Researcher: The binder covers a surface of strands, loops and a short helical stretch on a conjugative transposon protein from Bacillota.

The target sequence is: MELKYVVPNMEKTFGNLEYAGEGNIEQRRVNGRNTILSRSYNLYSDIQRADDIIVILPVEAGEKHFEVEKRVKLINSRITAEGYKIGNRGFTNYILHADDMIEA

The starting minibinder, 81 residues long, is: GLFPPLDFGFNEEAQEYYKIVLNRFEEAFEEDPTEEGMEDLVEELSRMAYEEVSDEDTRATVLIMIIMYREQFARLLEELQ

A model of the two together, with the target as the first chain:
């Protein structure tokens, strides 16, 4: 059974978000061609303070170039869960998605 | 507290489980701040969600809050080292 997504109350869950830098680019390589699938970015939350928040944006959102500490907001954010493995041990992780990220 | 609030638009059932999950993570970190204790708690709470929550949307909400608090617990453990 696949897990559905949830739509967070961004203000109450993440509060103010600040841009913290570029993350990874997810790509697929087929017969020598690279296709960018998504881009991730690092954000700081004033509520979820333990570590950086990673958001994944679709390629349609374009490359984002903000100054670090620029206040930003996410458009149509949602959280999903996914599984992964380290060695023989399975784990579940959450993923924050949005359609876009803009200046707040 | 050490576990920041989560708000996923909880219905009444999800809100009750949120209170339970939050309290269990706070207690576990205070009493047994270890990776093994964290994983035991996650397993116990995940089992609770699958056994007790029949509504699929509500269950997904409960499972995601467990996952997010597991990540917070793990990060707090790193700070202890």
């Amino acid at each position: 059974m696949e897990l559905k997504y949830v739509v967070p109350n961004m203000e109450k869950t993440f509060g103010n978000l600040e841009y913290a830098g570029e993350g990874n680019i997810e790509q697929r390589r087929v017969n020598g061609r690279n296709t960018i699938l998504s881009r991730s970015y690092n954000l700081y939350s004033d509520i979820q303070r333990a570590d950086d928040i990673i958001v994944i944006l679709p390629v349609e959102a374009g490359e984002k170039h903000f100054e670090v500490e620029k206040r930003v907001k996410l458009i149509n954010s949602r959280i999903t869960a996914e599984g992964y493995k380290i060695g023989n041990r399975g784990f579940t992780n959450y993923i924050l998605h949005a359609d876009d990220m803009i200046e707040a | 507290g050490l576990f920041p609030p989560l708000d996923f638009g909880f219905n009444e059932e999800a809100q009750e489980y949120y209170k339970i999950v939050l309290n269990r993570f706070e207690e576990a970190f205070e009493e047994d701040p270890t990776e093994e204790g964290m994983e035991d708690l996650v397993e116990e709470l995940s089992r609770m969600a699958y056994e007790e929550v029949s509504d699929e949307d509500t269950r997904a909400t409960v499972l995601i809050m467990i996952i997010m608090y597991r990540e917070q617990f793990a990060r707090l453990l790193e700070e202890l080292q």

How do they fit together?

Modeller: The binder's N-terminal loop lies against target residues including Asn9, Thr13 and Gln48. Its third helix covers the target's Val6, Ile79 and Tyr94, and its second reaches target Arg89. All structures and binding outcomes here come from computation, and none from measurement. Each mutant is compared with the incumbent, the best design so far.

Researcher: What happens with Leu6 to Ile, in the binder's loop?

Modeller: It underperforms in silico. Leu6 only grazes target Thr13 and Gln48, yet the mutant has no reliable placement on the target. Branching nearer the backbone might disturb the loop, but such light contacts don't explain the loss.

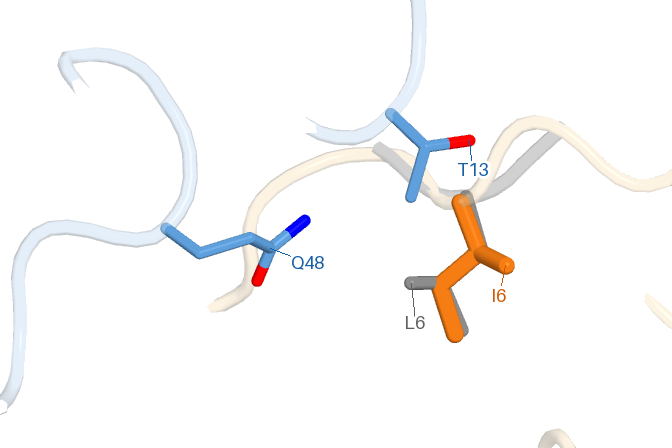
Leu6 to Ile beside target Thr13 and Gln48, with the old side chain gray, the new one orange and target residues blue. Dashes in these pictures mark polar contacts in a single prediction; a bond that most other predictions lack is treated as absent in the text.

Researcher: And Asp7 to Trp in the loop, with Met68 to Val in helix 3?

Modeller: The pair is expected to reduce affinity. Asp7 makes backbone hydrogen bonds with target Asn9 and Thr13 and rests against Asn9 and Lys12, while binder Met68 meets target Phe14 and Tyr94. The mutant's binding geometry is uncertain, and either mutation could be responsible.

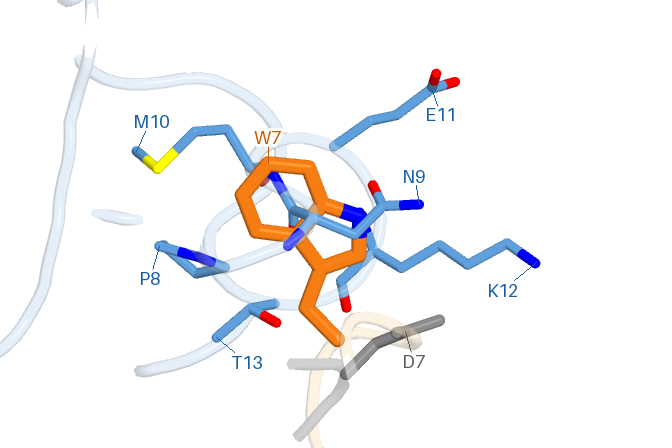
Asp7 to Trp, with the target stretch from Pro8 to Thr13.

Researcher: What about Ala60 to Leu, in helix 3?

Modeller: Predicted binding is stronger, and this mutant becomes the incumbent. Alanine hardly reaches target Lys4, whereas leucine lies against Lys4, Tyr5 and Val6. The longer nonpolar side chain probably buries a part of this target loop that a methyl group leaves exposed.

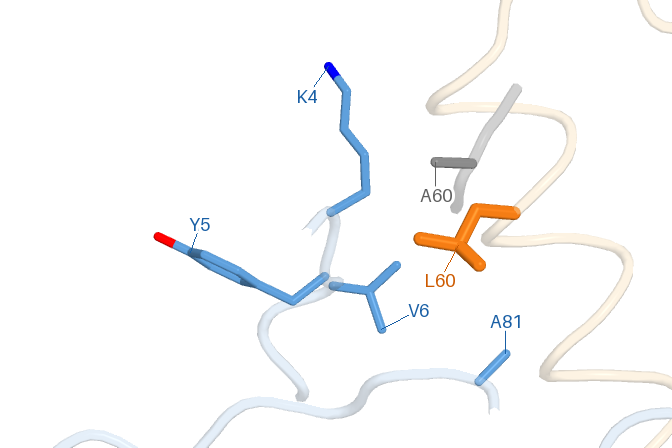
Ala60 to Leu, with target Lys4, Tyr5, Val6 and Ala81.

Researcher: How does Phe8 to Tyr fare in the loop?

Modeller: It is strongly disfavored by the calculation. Phe8 sits against the target's nonpolar Val6, Pro8 and Ile79, and with tyrosine no dependable complex emerges. The added hydroxyl may crowd this patch, or be buried without a hydrogen-bond partner.

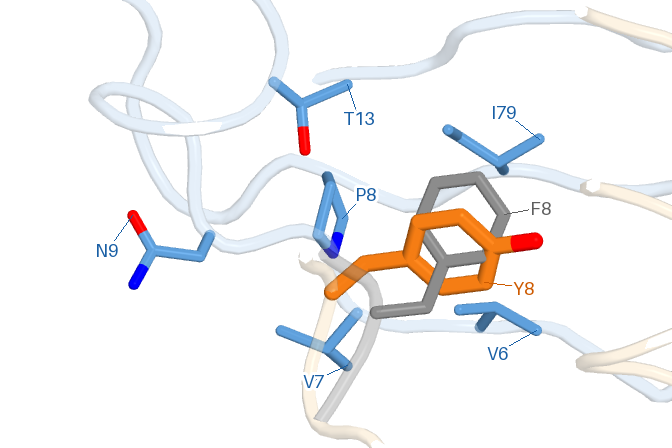
Phe8 to Tyr among target Val6, Pro8, Thr13 and Ile79.

Researcher: Take Pro5 to Glu in the loop, together with Arg47 to Glu in helix 2.

Modeller: Predicted binding is much weaker, with no clear docking position. Pro5 makes a backbone hydrogen bond to target Gln48, while binder Arg47 has no lasting target contact. Losing proline's rigidity could loosen the loop, though the added negative charge could also matter, and the two mutations can't be separated.

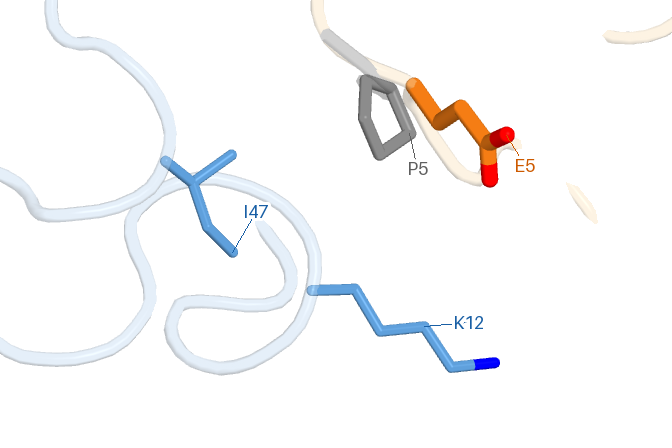
Pro5 to Glu, with target Lys12 and Ile47.

Researcher: What does Met68 to Val do alone?

Modeller: It is expected to reduce affinity sharply. Flexible methionine reaches the rings of target Phe14 and Tyr94, and the valine mutant can't be placed with confidence. Valine is shorter and less suited to a helix, so it probably fails to fill that space.

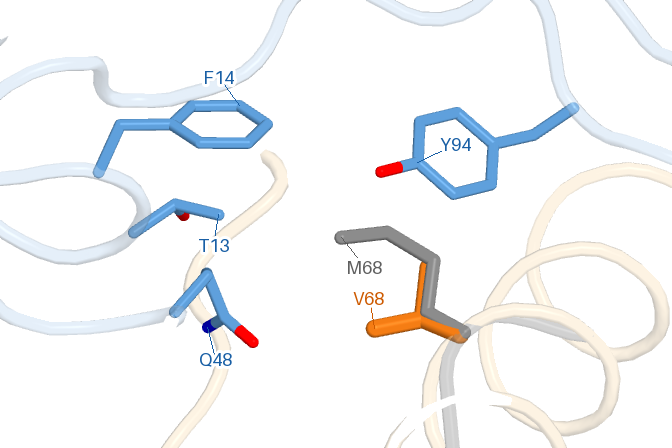
Met68 to Val near target Thr13, Phe14, Gln48 and Tyr94.

Researcher: And its neighbor, Ile67 to Ala?

Modeller: That outperforms the incumbent in silico and is carried forward. Alanine touches the same target residues as isoleucine: Thr92, Asn93 and Tyr94. The contacts alone don't account for the gain, but a small, helix-friendly residue may seat more comfortably against this strand.

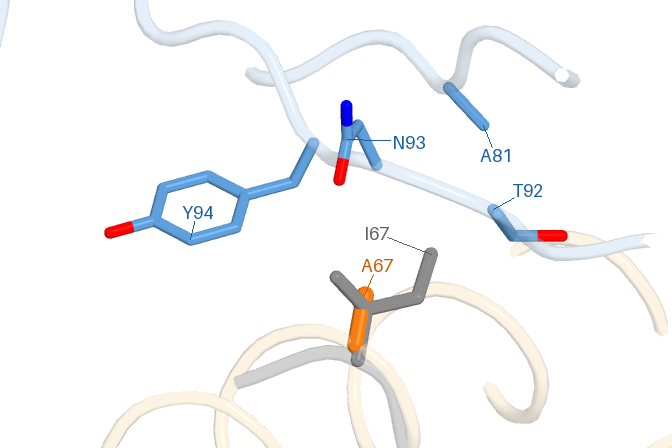
Ile67 to Ala, with target Ala81, Thr92, Asn93 and Tyr94.

Researcher: What about Ile64 to Arg, on the same helix?

Modeller: It underperforms by a wide margin in silico. Ile64 rests on target Val6 and Ile79. With arginine the binder docks differently, the new residue hydrogen-bonding to the backbone of target Glu2 and touching Leu3 and Tyr5. A long, charged side chain seems ill suited to the original hydrophobic site.

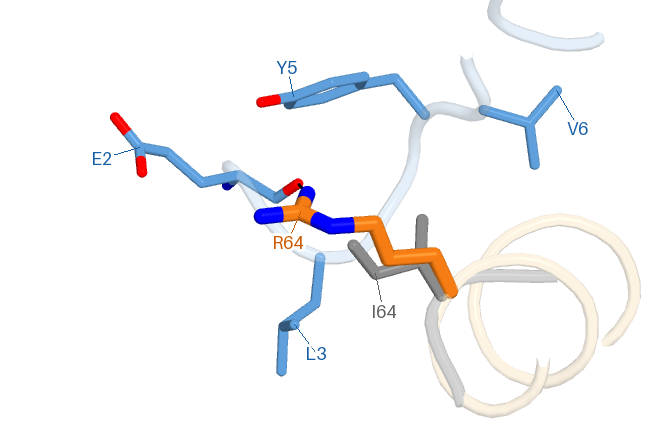
Ile64 to Arg, with target Glu2, Leu3, Tyr5 and Val6.

Researcher: Back in the loop, how does Phe8 to Leu compare?

Modeller: It is expected to enhance affinity, and it joins the incumbent. Where phenylalanine presses on target Val6, Pro8 and Ile79, leucine only brushes them, along with Val7 and Thr13. Taken with the tyrosine result, this suggests a cramped nonpolar site that prefers less bulk.

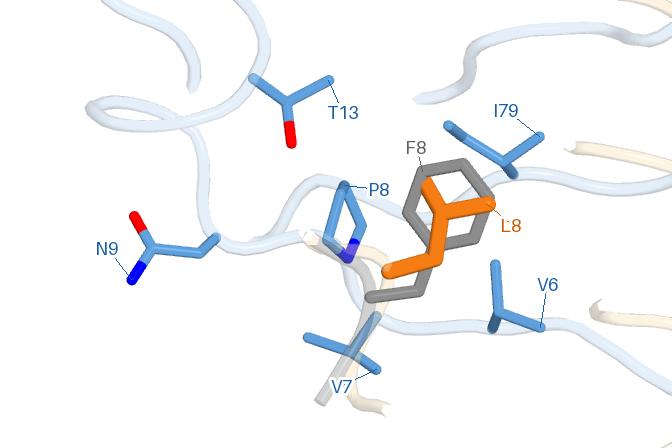
Phe8 to Leu among target Val6, Val7, Pro8, Thr13 and Ile79.

Researcher: And Ser46 to Gln, in helix 2?

Modeller: Predicted binding is essentially unchanged, so serine stays. Serine has no consistent partner, while glutamine hydrogen-bonds to the backbone of target Gly90 and Thr92 and leans on Phe91. The cost of desolvating and ordering a flexible polar side chain may cancel those gains.

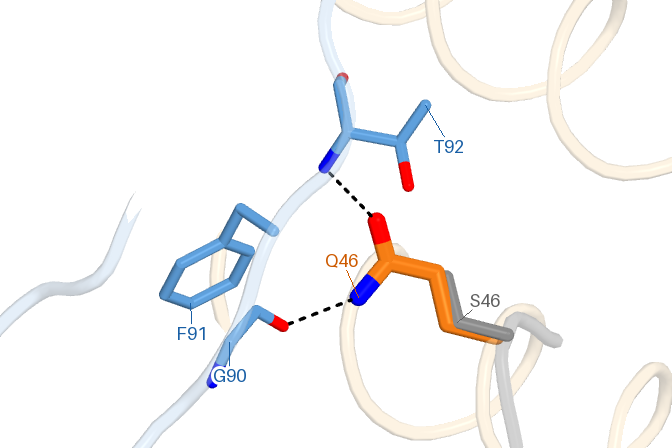
Ser46 to Gln beside target Gly90, Phe91 and Thr92.

Researcher: What comes of two loop mutations, Pro4 to His and Asp7 to Val?

Modeller: The calculation heavily disfavors them. In the incumbent, Pro4 lies on target Ile47 and Gln48, and binder Asp7 keeps its backbone bonds to target Asn9 and Thr13. The mutant has no trustworthy bound arrangement. Backbone bonds depend on loop shape, which either mutation might alter.

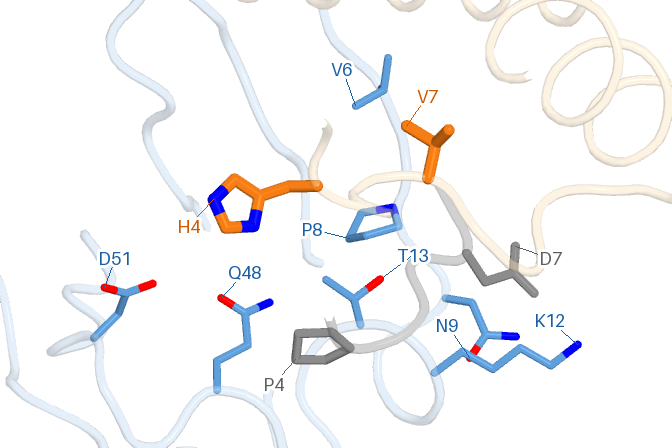
Pro4 to His and Asp7 to Val, with target Asn9, Lys12, Thr13 and Gln48.

Researcher: How about Ile64 to Phe?

Modeller: Predicted binding is far weaker. Isoleucine's fit against target Val6 and Ile79 gives way to an ill-defined complex. Phenylalanine is nonpolar too, so shape and size apparently matter here as well as hydrophobicity.

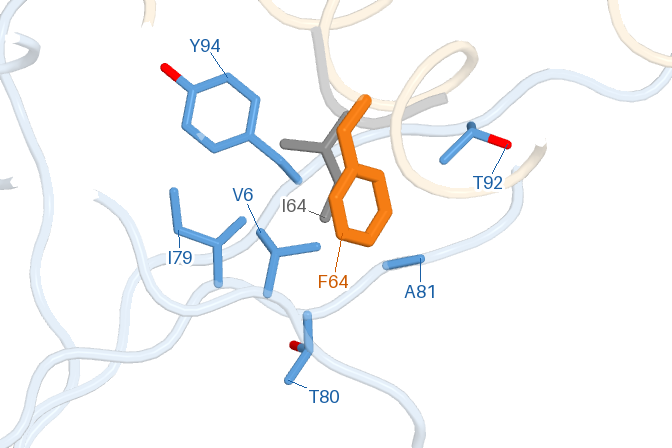
Ile64 to Phe, with target Val6, Ile79, Thr80 and Tyr94.

Researcher: And Arg75 to Val, further along helix 3?

Modeller: It performs about equally in silico, and the incumbent keeps arginine. Both side chains touch target Ala50, which suggests that this contact needs neither length nor charge.

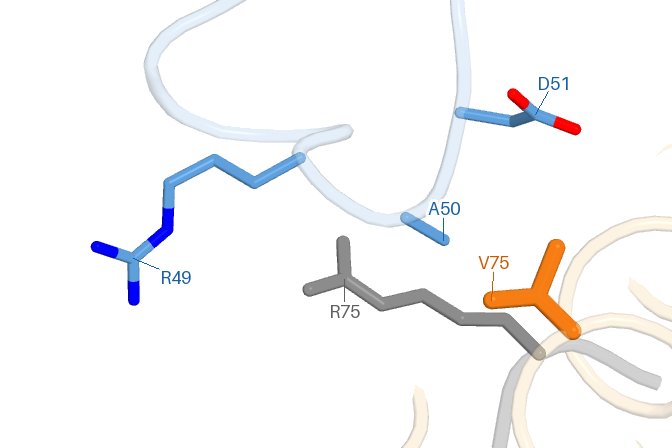
Arg75 to Val near target Arg49, Ala50 and Asp51.

Researcher: What does Ile64 to Trp do?

Modeller: It is expected to reduce affinity greatly, and no convincing binding mode remains. The double ring is probably too large for the space isoleucine occupies by target Val6 and Ile79, in line with arginine and phenylalanine.

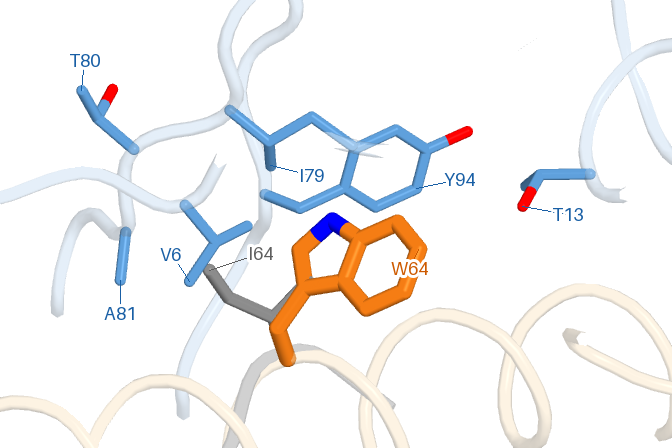
Ile64 to Trp, with target Val6, Thr13, Ile79 and Tyr94.

Researcher: Consider Glu39 to Tyr in helix 2, with Glu78 to Arg in helix 3.

Modeller: The pair is favored by the calculation, and both are kept. Position 39 trades a salt bridge and a backbone hydrogen bond with target Arg89 for ring packing against target Ile86 and Phe91. Binder Glu78 sits near the like-charged target Asp51, whereas arginine forms a salt bridge with target Asp52. Nonpolar burial and better charge matching are both plausible causes, but neither mutation is seen alone.

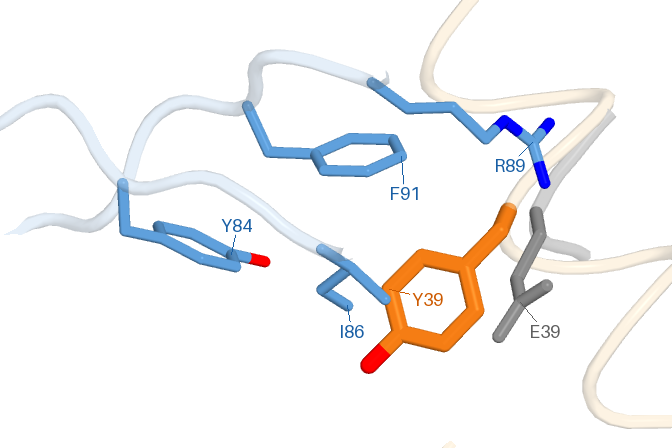
Glu39 to Tyr, with target Tyr84, Ile86, Arg89 and Phe91.

Researcher: And Thr61 to Ile with Ala67 to Trp, both in helix 3?

Modeller: That mutant underperforms badly in silico. Isoleucine settles on target Val6, which threonine only skims. Tryptophan keeps alanine's contacts with target Asn93 and Tyr94, adds Tyr84, Phe91 and Thr92, and hydrogen-bonds to Asn93. Elsewhere, binder Tyr39, Ile64 and Arg78 gain contacts with target Arg89, Tyr94 and Asp51, respectively. However, binder Arg70 loses its hydrogen bond to target Tyr84, and binder Glu71 loses both its hydrogen bond and its packing with target Tyr94. The large ring may displace these neighbors, though the mutation at 61 could share the blame.

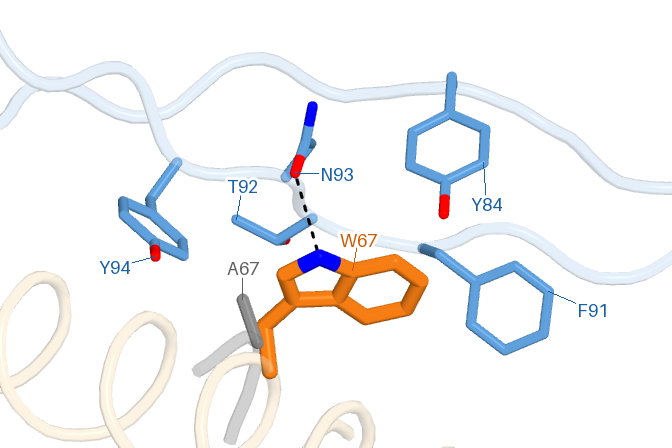
Ala67 to Trp, with target Tyr84, Phe91, Thr92, Asn93 and Tyr94.

Researcher: Which design ranks highest overall?

Modeller: The one carrying Phe8 to Leu, Glu39 to Tyr, Ala60 to Leu, Ile67 to Ala and Glu78 to Arg. Its predicted binding is far stronger than the starting design's, and its interface is modelled with confidence.

Its sequence is: GLFPPLDLGFNEEAQEYYKIVLNRFEEAFEEDPTEEGMYDLVEELSRMAYEEVSDEDTRLTVLIMIAMYREQFARLLRELQ

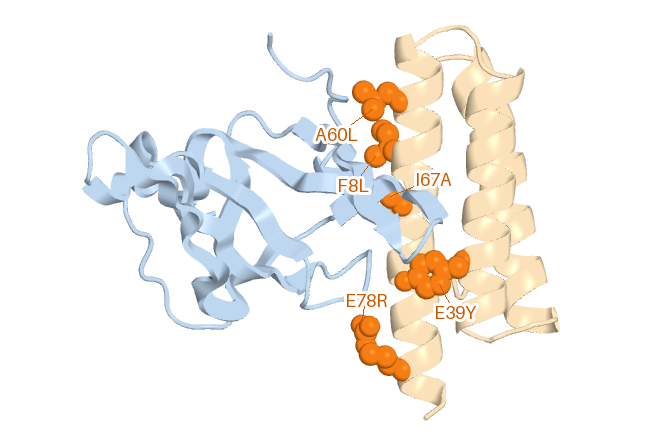
The whole final complex, with the target pale blue, the binder pale orange and side chains that differ from the start as orange spheres.

Researcher: So what does this target want from a binder?

Modeller: The predictions favor carefully sized nonpolar side chains on binder helix 3: leucine at 60 against target Lys4 to Val6, isoleucine at 64 on target Val6 and Ile79, alanine at 67 against target Asn93 and Tyr94, and methionine at 68 reaching target Phe14 and Tyr94. In the binder's loop they favor leucine at 8 and retaining Pro4 through Asp7, a stretch that supplies backbone hydrogen bonds. At the edges they favor, as a pair, tyrosine at 39 by target Ile86 and Phe91 and arginine at 78 by target Asp52.

They disfavor bulky or charged replacements at binder position 64, valine at 68, tyrosine at 8, isoleucine at 6 and possibly a large ring at 67. Extra contacts alone don't ensure stronger predicted binding, particularly when existing hydrogen bonds are lost along the way.